Researcher: The target is a DUF3489 domain-containing protein from Alphaproteobacteria.

Target sequence: MAKFKLTDIHKLILSAAATRPDGNLLPPPEGLGELSEMLRTSYGELLQHKFAMEVETGDQTQVWRIGEGKTFGLIITDKGKAAAGEVQPPTAKPVKKIDMVLDMLRREQGATLAELIDATGWLPHTTRAALTGLRKKGHILEKATRDGATCYATMAVA

Starting minibinder: GSDDDDDDRNFRIRRRLIRYSRKAREGRLTAEEQREAFRLMYRNYRNERLKAYFRQFLRGLRARYRAQRRAQ

Modelled complex:
């Protein structure tokens, strides 16, 4: 049986709510409301699994549901606050020059072959072989042009 | 070929998401940029090549909320 697992959207909603003095889950973070169908499902799941609770509200901007002649909002619970505060432990040590190459490929601009050679100190053919090796290990490397030079970047981990 | 066009499109989206993620962590993300990031996520939610960058963006926003909470 699959257990309920919080999505990144759930965690974002909870994190925003945790910054609010009243703990209200509404309004959604800026821009998230454009996903209104998916967003309503996400709020419902948080309520169902007790990361949030319904409370009566008089504030129209905080209304989640109308029923029983009343309007209800959603307030973060202690369970929700614990989930909002979760932190992944940091990874401690760089190991190899190939990890340096991966970090450079993950940059916003990626890296040219010349930049990789300069950073690693490898010969050009060694550097090209390393890129081929990353592809063989399942890394998806994209090519693009930056200022007339071929630029490499990683997109996703397989 | 069409694979090259997809690669260029994915690269441009990736660049924007990485930039927005950095801005989010640093508290410099504008409301318009945040809306654009979510539109990109909605339009591309099935694109496995971009999923890690959507996650990175969401983590950047959450880190900003945690920093805001600590400053209260």
């Amino acid at each position: 049986m699959a257990k309920f697992k919080l999505t990144d959207i759930h965690k974002l909603i909870l994190s925003a709510a945790a910054t609010r003095p009243d703990g209200n889950l509404l309004p959604p973070p800026e821009g998230l409301g454009e996903l209104s169908e998916m967003l309503r499902t996400s709020y419902g799941e948080l309520l169902q699994h007790k990361f949030a609770m319904e409370v009566e509200t008089g504030d129209q901007t905080q209304v989640w549901r109308i029923g029983e002649g009343k309007t209800f909002g959603l307030i973060i619970t202690d369970k929700g606050k614990a989930a909002a505060g979760e932190v992944q432990p940091p990874t401690a040590k760089p190991v190899k020059k190939i990890d340096m190459v991966l970090d450079m490929l993950r940059r916003e601009q990626g890296a040219t072959l010349a930049e990789l050679i300069d950073a690693t100190g490898w010969l050009p053919h060694t550097t090209r072989a390393a890129l081929t090796g990353l592809r063989k290990k399942g890394h998806i490397l994209e090519k693009a042009t930056r200022d007339g030079a071929t630029c490499y970047a990683t997109m996703a981990v397989a | 070929g069409s694979d090259d066009d997809d690669d260029d499109r994915n690269f441009r989206i990736r660049r924007r998401l990485i930039r927005y993620s950095r801005k989010a962590r640093e508290g410099r993300l504008t409301a318009e940029e945040q809306r654009e990031a979510f539109r990109l996520m909605y339009r591309n939610y099935r694109n496995e090549r971009l999923k890690a960058y959507f996650r990175q963006f969401l983590r950047g926003l959450r880190a900003r909320y945690r920093a805001q909470r600590r400053a209260q």

Modeller: All structures and binding changes here are computed predictions, not measurements.

Researcher: With K51Y and R64Q in the binder's third helix, is binding tightened or loosened?

Modeller: Greatly loosened, by the look of the prediction, so the starting design remains the running best. The mutant has no reliable placement on the target. Neither Lys51 nor Arg64 makes a steady target contact, so the contacts don't explain this.

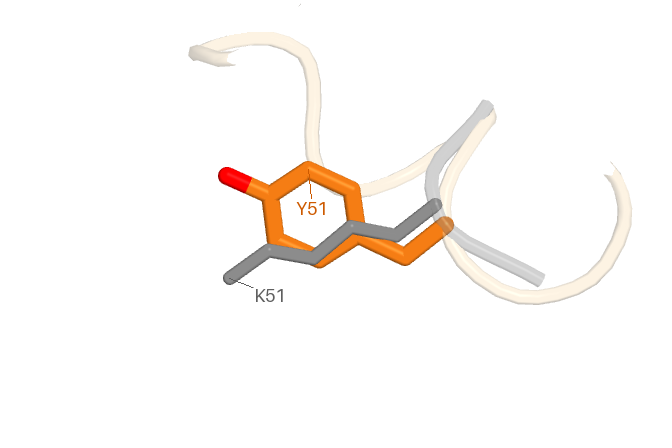
K51Y overlaid on the earlier pose, with no target residue near enough to draw; close-ups show old side chains gray, new ones orange and target residues blue. Only one of the repeated predictions is pictured each time, with dashes for its possible hydrogen bonds; the description keeps to bonds found in a majority of the models.

Researcher: If we make L61W and R62M, do we lose affinity?

Modeller: Yes, predicted affinity falls sharply, and both are dropped. Binder Leu61 and Arg62 pack against target Leu12, with Arg62 also against like-charged Lys11. The mutant finds no convincing pose; perhaps tryptophan is too bulky here.

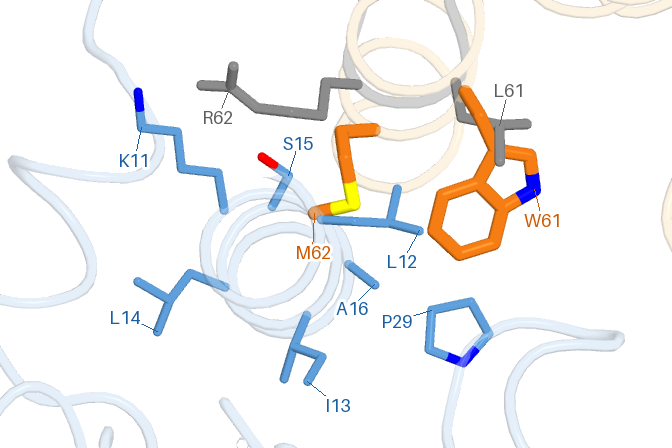
L61W and R62M overlaid on the earlier pose, near target Lys11 and Leu12.

Researcher: Are F54M and R62T likely to harm binding?

Modeller: No, they are likely very beneficial, and this becomes the running best. Position 54 has no steady contact either way. Thr62 only grazes target Lys11, Leu12 and their neighbours, plausibly relieving the repulsion between Arg62 and Lys11, though neither mutation is tested alone. Binder Arg59 also gains a salt bridge to target Asp8, and Arg69 a hydrogen bond to target Lys81's backbone.

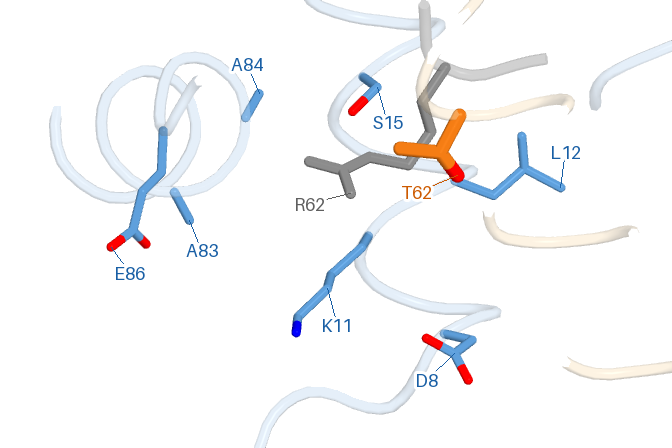
R62T beside target Asp8, Lys11, Leu12 and Ser15.

Researcher: With R55S and R69A, does binding tighten or loosen?

Modeller: Seemingly neither in the model, so the running best stands. Ser55 replaces a salt bridge to target Asp8 with a hydrogen bond. Ala69 loses the bond to target Lys81 but packs on Ala18 and Thr19. Neither arginine looks essential.

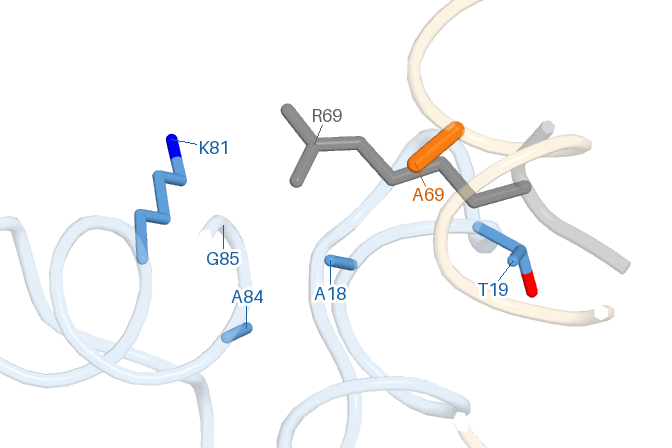
R69A near target Ala18, Thr19 and Lys81.

Researcher: Do R25Q and R66W cost affinity?

Modeller: Yes, a great deal is predicted lost, and neither is kept. Binder Arg25, in the first helix, has no steady contact, but Arg66 hydrogen-bonds to the backbone of target Ala84 and Glu86. Tryptophan may be unable to replace those bonds, although the mutant's placement is too uncertain to tell.

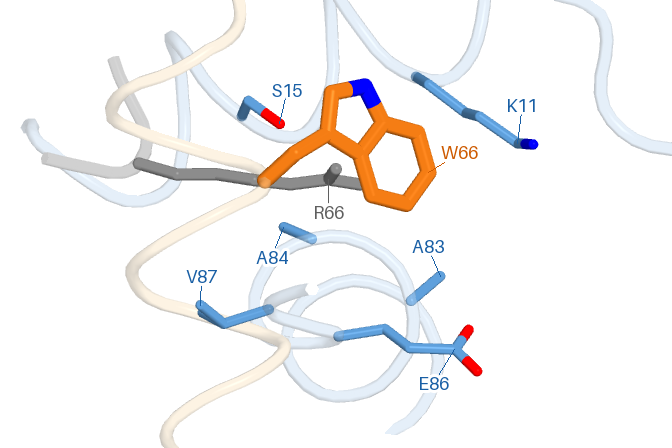
R66W overlaid on the earlier pose, near target Ala84 and Glu86.

Researcher: Are L58R and Y65F likely to be harmful?

Modeller: Yes, likely very harmful, so both are discarded. Binder Leu58 packs on target Asp8 and Ile9, while Tyr65 covers Leu12, Ser15, Ala16, Thr19 and Pro29. No dependable pose emerges. Either putting a charge against Ile9 or removing the tyrosine hydroxyl could be responsible.

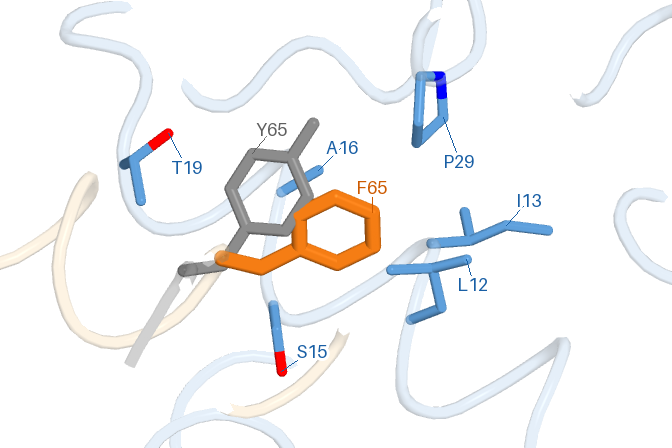
Y65F overlaid on the earlier pose, near target Leu12, Ser15, Ala16 and Thr19.

Researcher: With F38Y and R66H, is binding tighter or looser?

Modeller: Much looser in the prediction, with no settled pose; we keep neither. Phe38, in the binder's second helix, rests on target Leu12, Gly31, Leu32 and Glu34, where an added hydroxyl might be buried unpaired. Histidine may also be too short for Arg66's backbone bonds.

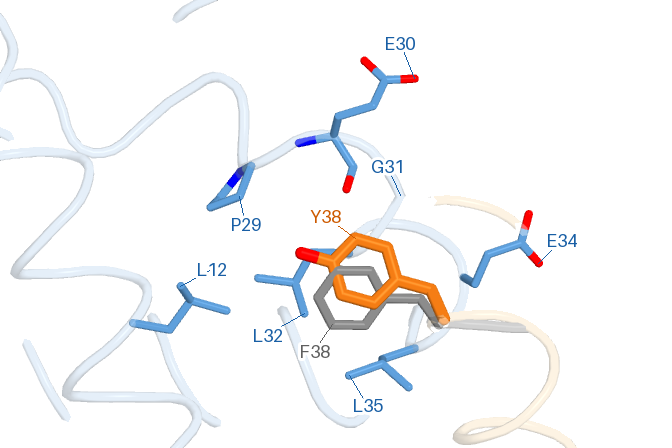
F38Y overlaid on the earlier pose, near target Leu12, Gly31 and Leu32.

Researcher: If we make R66Y and R69T, does affinity drop?

Modeller: Yes, predicted affinity falls, and the running best is unchanged. Tyr66 packs on target Gly85, and Thr69 just brushes Ser15, Ala18 and Thr19. Both arginines' hydrogen bonds to the target backbone disappear, which new packing of binder Thr62 on target Val87 apparently cannot offset.

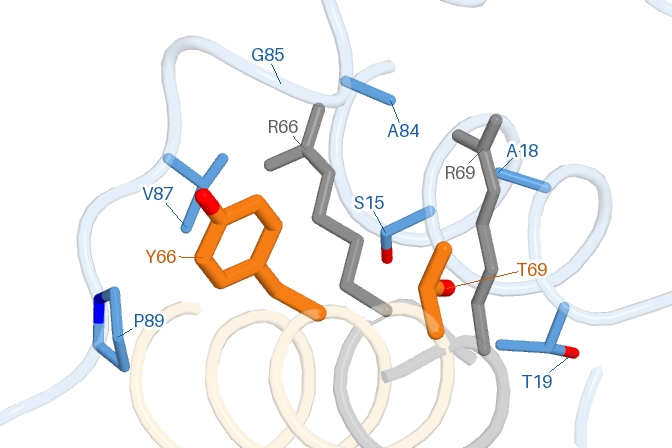
R66Y and R69T near target Ala18, Thr19 and Gly85.

Researcher: Are L29I and A31P likely to hurt?

Modeller: No, they are likely beneficial, giving a new running best. Loop position 29 still has no steady contact, and Pro31 packs on target Glu30 as alanine does. Binder Arg55 gains packing on target Asp8. The contacts explain little, though proline may steady the start of the second helix.

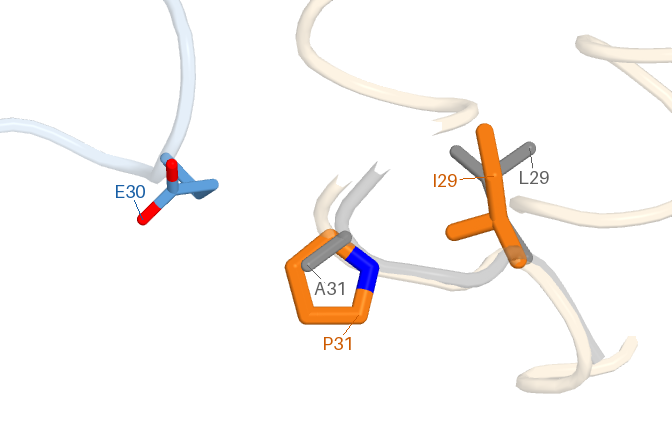
A31P and L29I with target Glu30, the old binder overlaid on the new pose.

Researcher: With F38Y and L58M, which way does binding move?

Modeller: It loosens greatly, by the model's account, so neither carries forward. Binder Phe38 packs along target Glu30 to Glu34, and Leu58 on Asp8 and Ile9; the mutant cannot be placed with confidence. F38Y again accompanies a large loss, making the hydroxyl suspect, but each partner mutation also alters an interface residue.

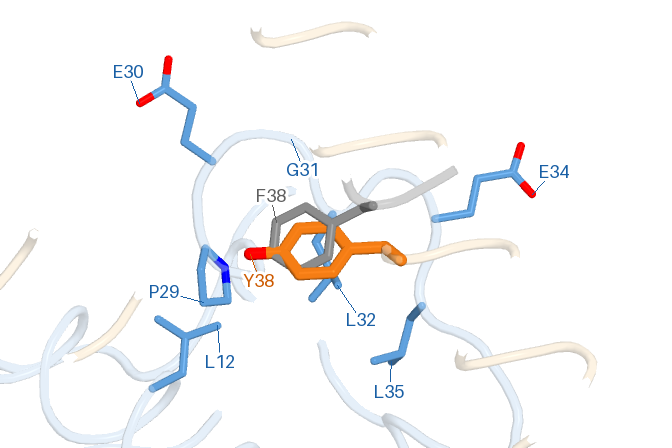
F38Y near target Glu30, Gly31, Leu32 and Glu34.

Researcher: Do we lose affinity with Y42R and R55S?

Modeller: No, we are predicted to gain it, and this is now the running best. Binder Tyr42 packs on target Leu35, whereas Arg42 lightly touches Leu35 and Glu34, whose negative charge may suit it. Binder Phe38 trades target Glu30 for Leu35, and Ser55 hydrogen-bonds to Asp8. The earlier R55S mutant's neutrality hints at Y42R without isolating it.

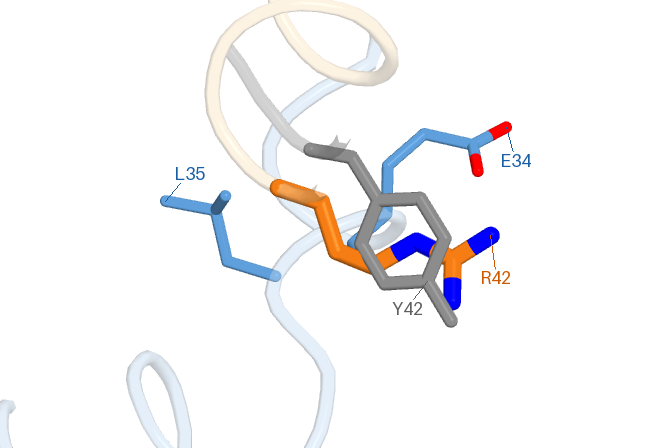
Y42R beside target Glu34 and Leu35.

Researcher: Would K51F and R69T be harmful?

Modeller: No, likely neutral, and they aren't adopted. Position 51 still has no steady contact, and Thr69 swaps packing on target Ala18 for glancing contact around it. This suggests R66Y is the costlier half of the earlier R66Y and R69T pair.

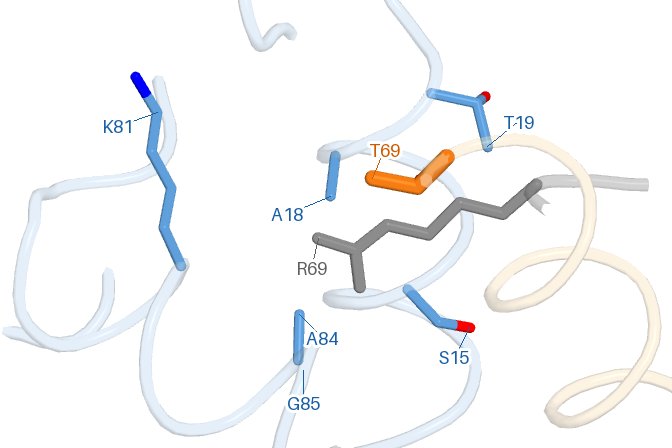
R69T near target Ser15, Ala18 and Thr19.

Researcher: With E48P and Q68E, is binding tightened or loosened?

Modeller: Seemingly neither, as modelled; the running best stays. In the third helix, Pro48 loses a faint contact with the target's C-terminus, while Glu68 preserves glutamine's packing on target Thr19, perhaps because their shapes match. Binder Arg42 gains a salt bridge to target Glu34.

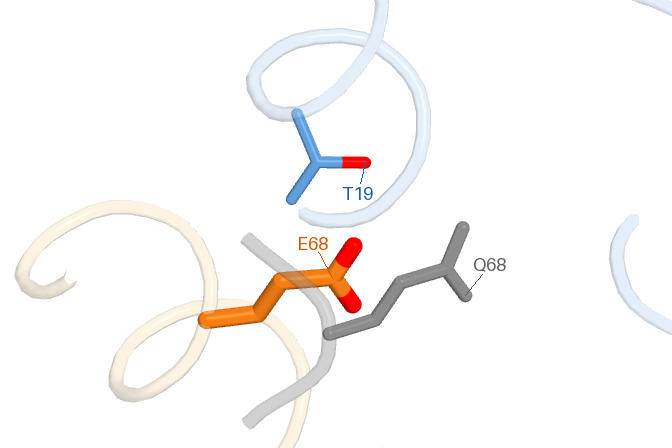
Q68E beside target Thr19.

Researcher: If we make F11L and I18L in the first helix, do we lose affinity?

Modeller: No, predicted affinity is kept, and so is the running best. Leu11 loses packing on target Glu142, and Leu18 only skims Glu108, while binder Arg42 again pairs with target Glu34. Hydrophobic contacts with these glutamates may contribute little.

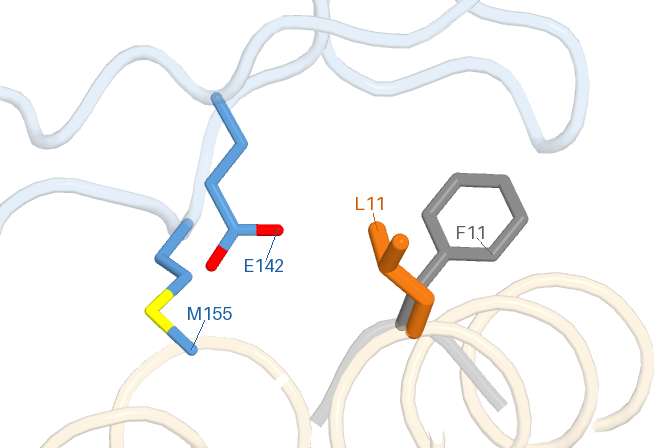
F11L near target Glu142 and Met155.

Researcher: Are F38M and Q68N likely to harm binding?

Modeller: Yes, likely severely, and both are dropped. Met38 retains target Gly31, Leu32 and Glu34 but loses Leu35, and the shorter Asn68 loses Thr19. A flexible chain may fill that patch less well than a ring, though either mutation could matter.

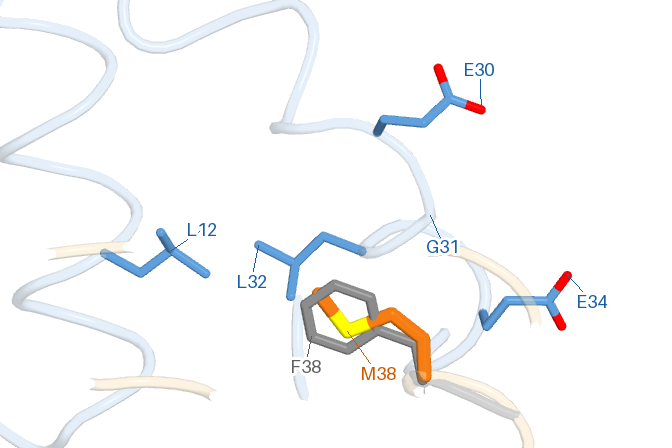
F38M near target Gly31, Leu32 and Glu34, the old binder overlaid on the new pose.

Researcher: With R49E and Y53I, does binding tighten or loosen?

Modeller: Seemingly neither in the prediction, so they aren't kept. Binder Arg49 packs on target Ile140 and bonds to Ala156 through its backbone; Tyr53 packs on Met155 and Ala156 and hydrogen-bonds to the nearby backbone. Those contacts vanish, the pose shifts, and binder Arg22 loses its salt bridge to target Glu108. The contacts don't explain the unchanged outcome.

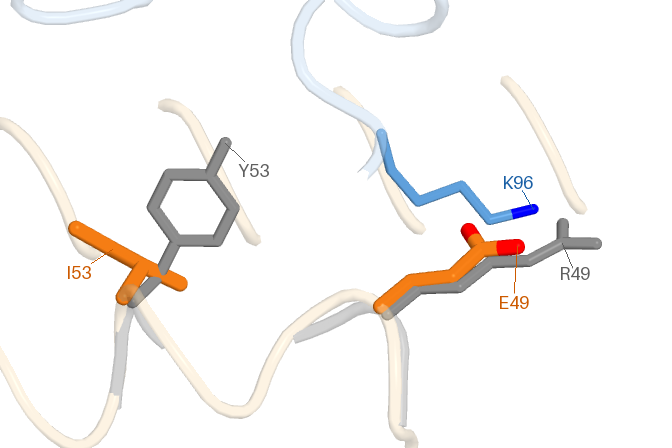
R49E and Y53I with target Lys96, the old binder overlaid on the new pose.

Researcher: Which design is best overall?

Modeller: The one carrying L29I, A31P, Y42R, F54M, R55S and R62T, predicted to bind far better than the start: GSDDDDDDRNFRIRRRLIRYSRKAREGRITPEEQREAFRLMRRNYRNERLKAYMSQFLRGLTARYRAQRRAQ

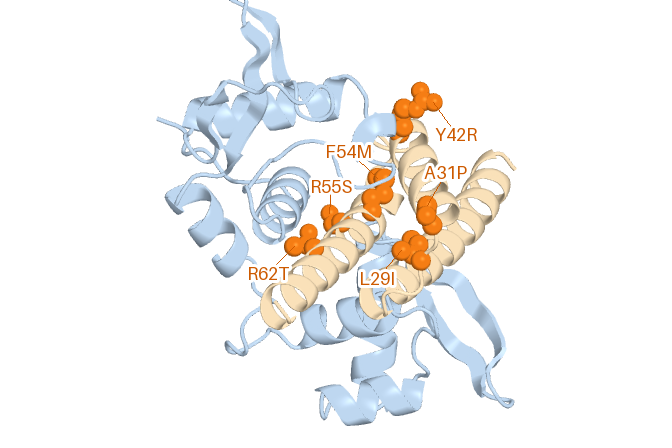
The final complex, with the target pale blue, the binder pale orange and mutated side chains as orange spheres.

Researcher: What does this target want from a binder?

Modeller: The predictions favor keeping binder Phe38 against target Leu32 and Leu35, with Leu58, Leu61 and Tyr65 along the target helix bearing Ile9 and Leu12. They favor Arg66 bonding to the backbone around target Ala84, a small uncharged residue at 62 near Lys11, and a side chain at 68 that reaches Thr19. Positive or hydrogen-bonding binder residues suit the target's acids: Arg35 at Glu30, Arg39 and Arg42 near Glu34, and Ser55 and Arg59 at Asp8. Binder positions 11, 18, 49, 53 and 69 look more forgiving.

The predictions disfavor tyrosine or methionine at 38, aromatic rings at 66 and, more tentatively, replacing Leu58, Leu61 or Tyr65. Because the mutations come in pairs, each single-position preference is an inference.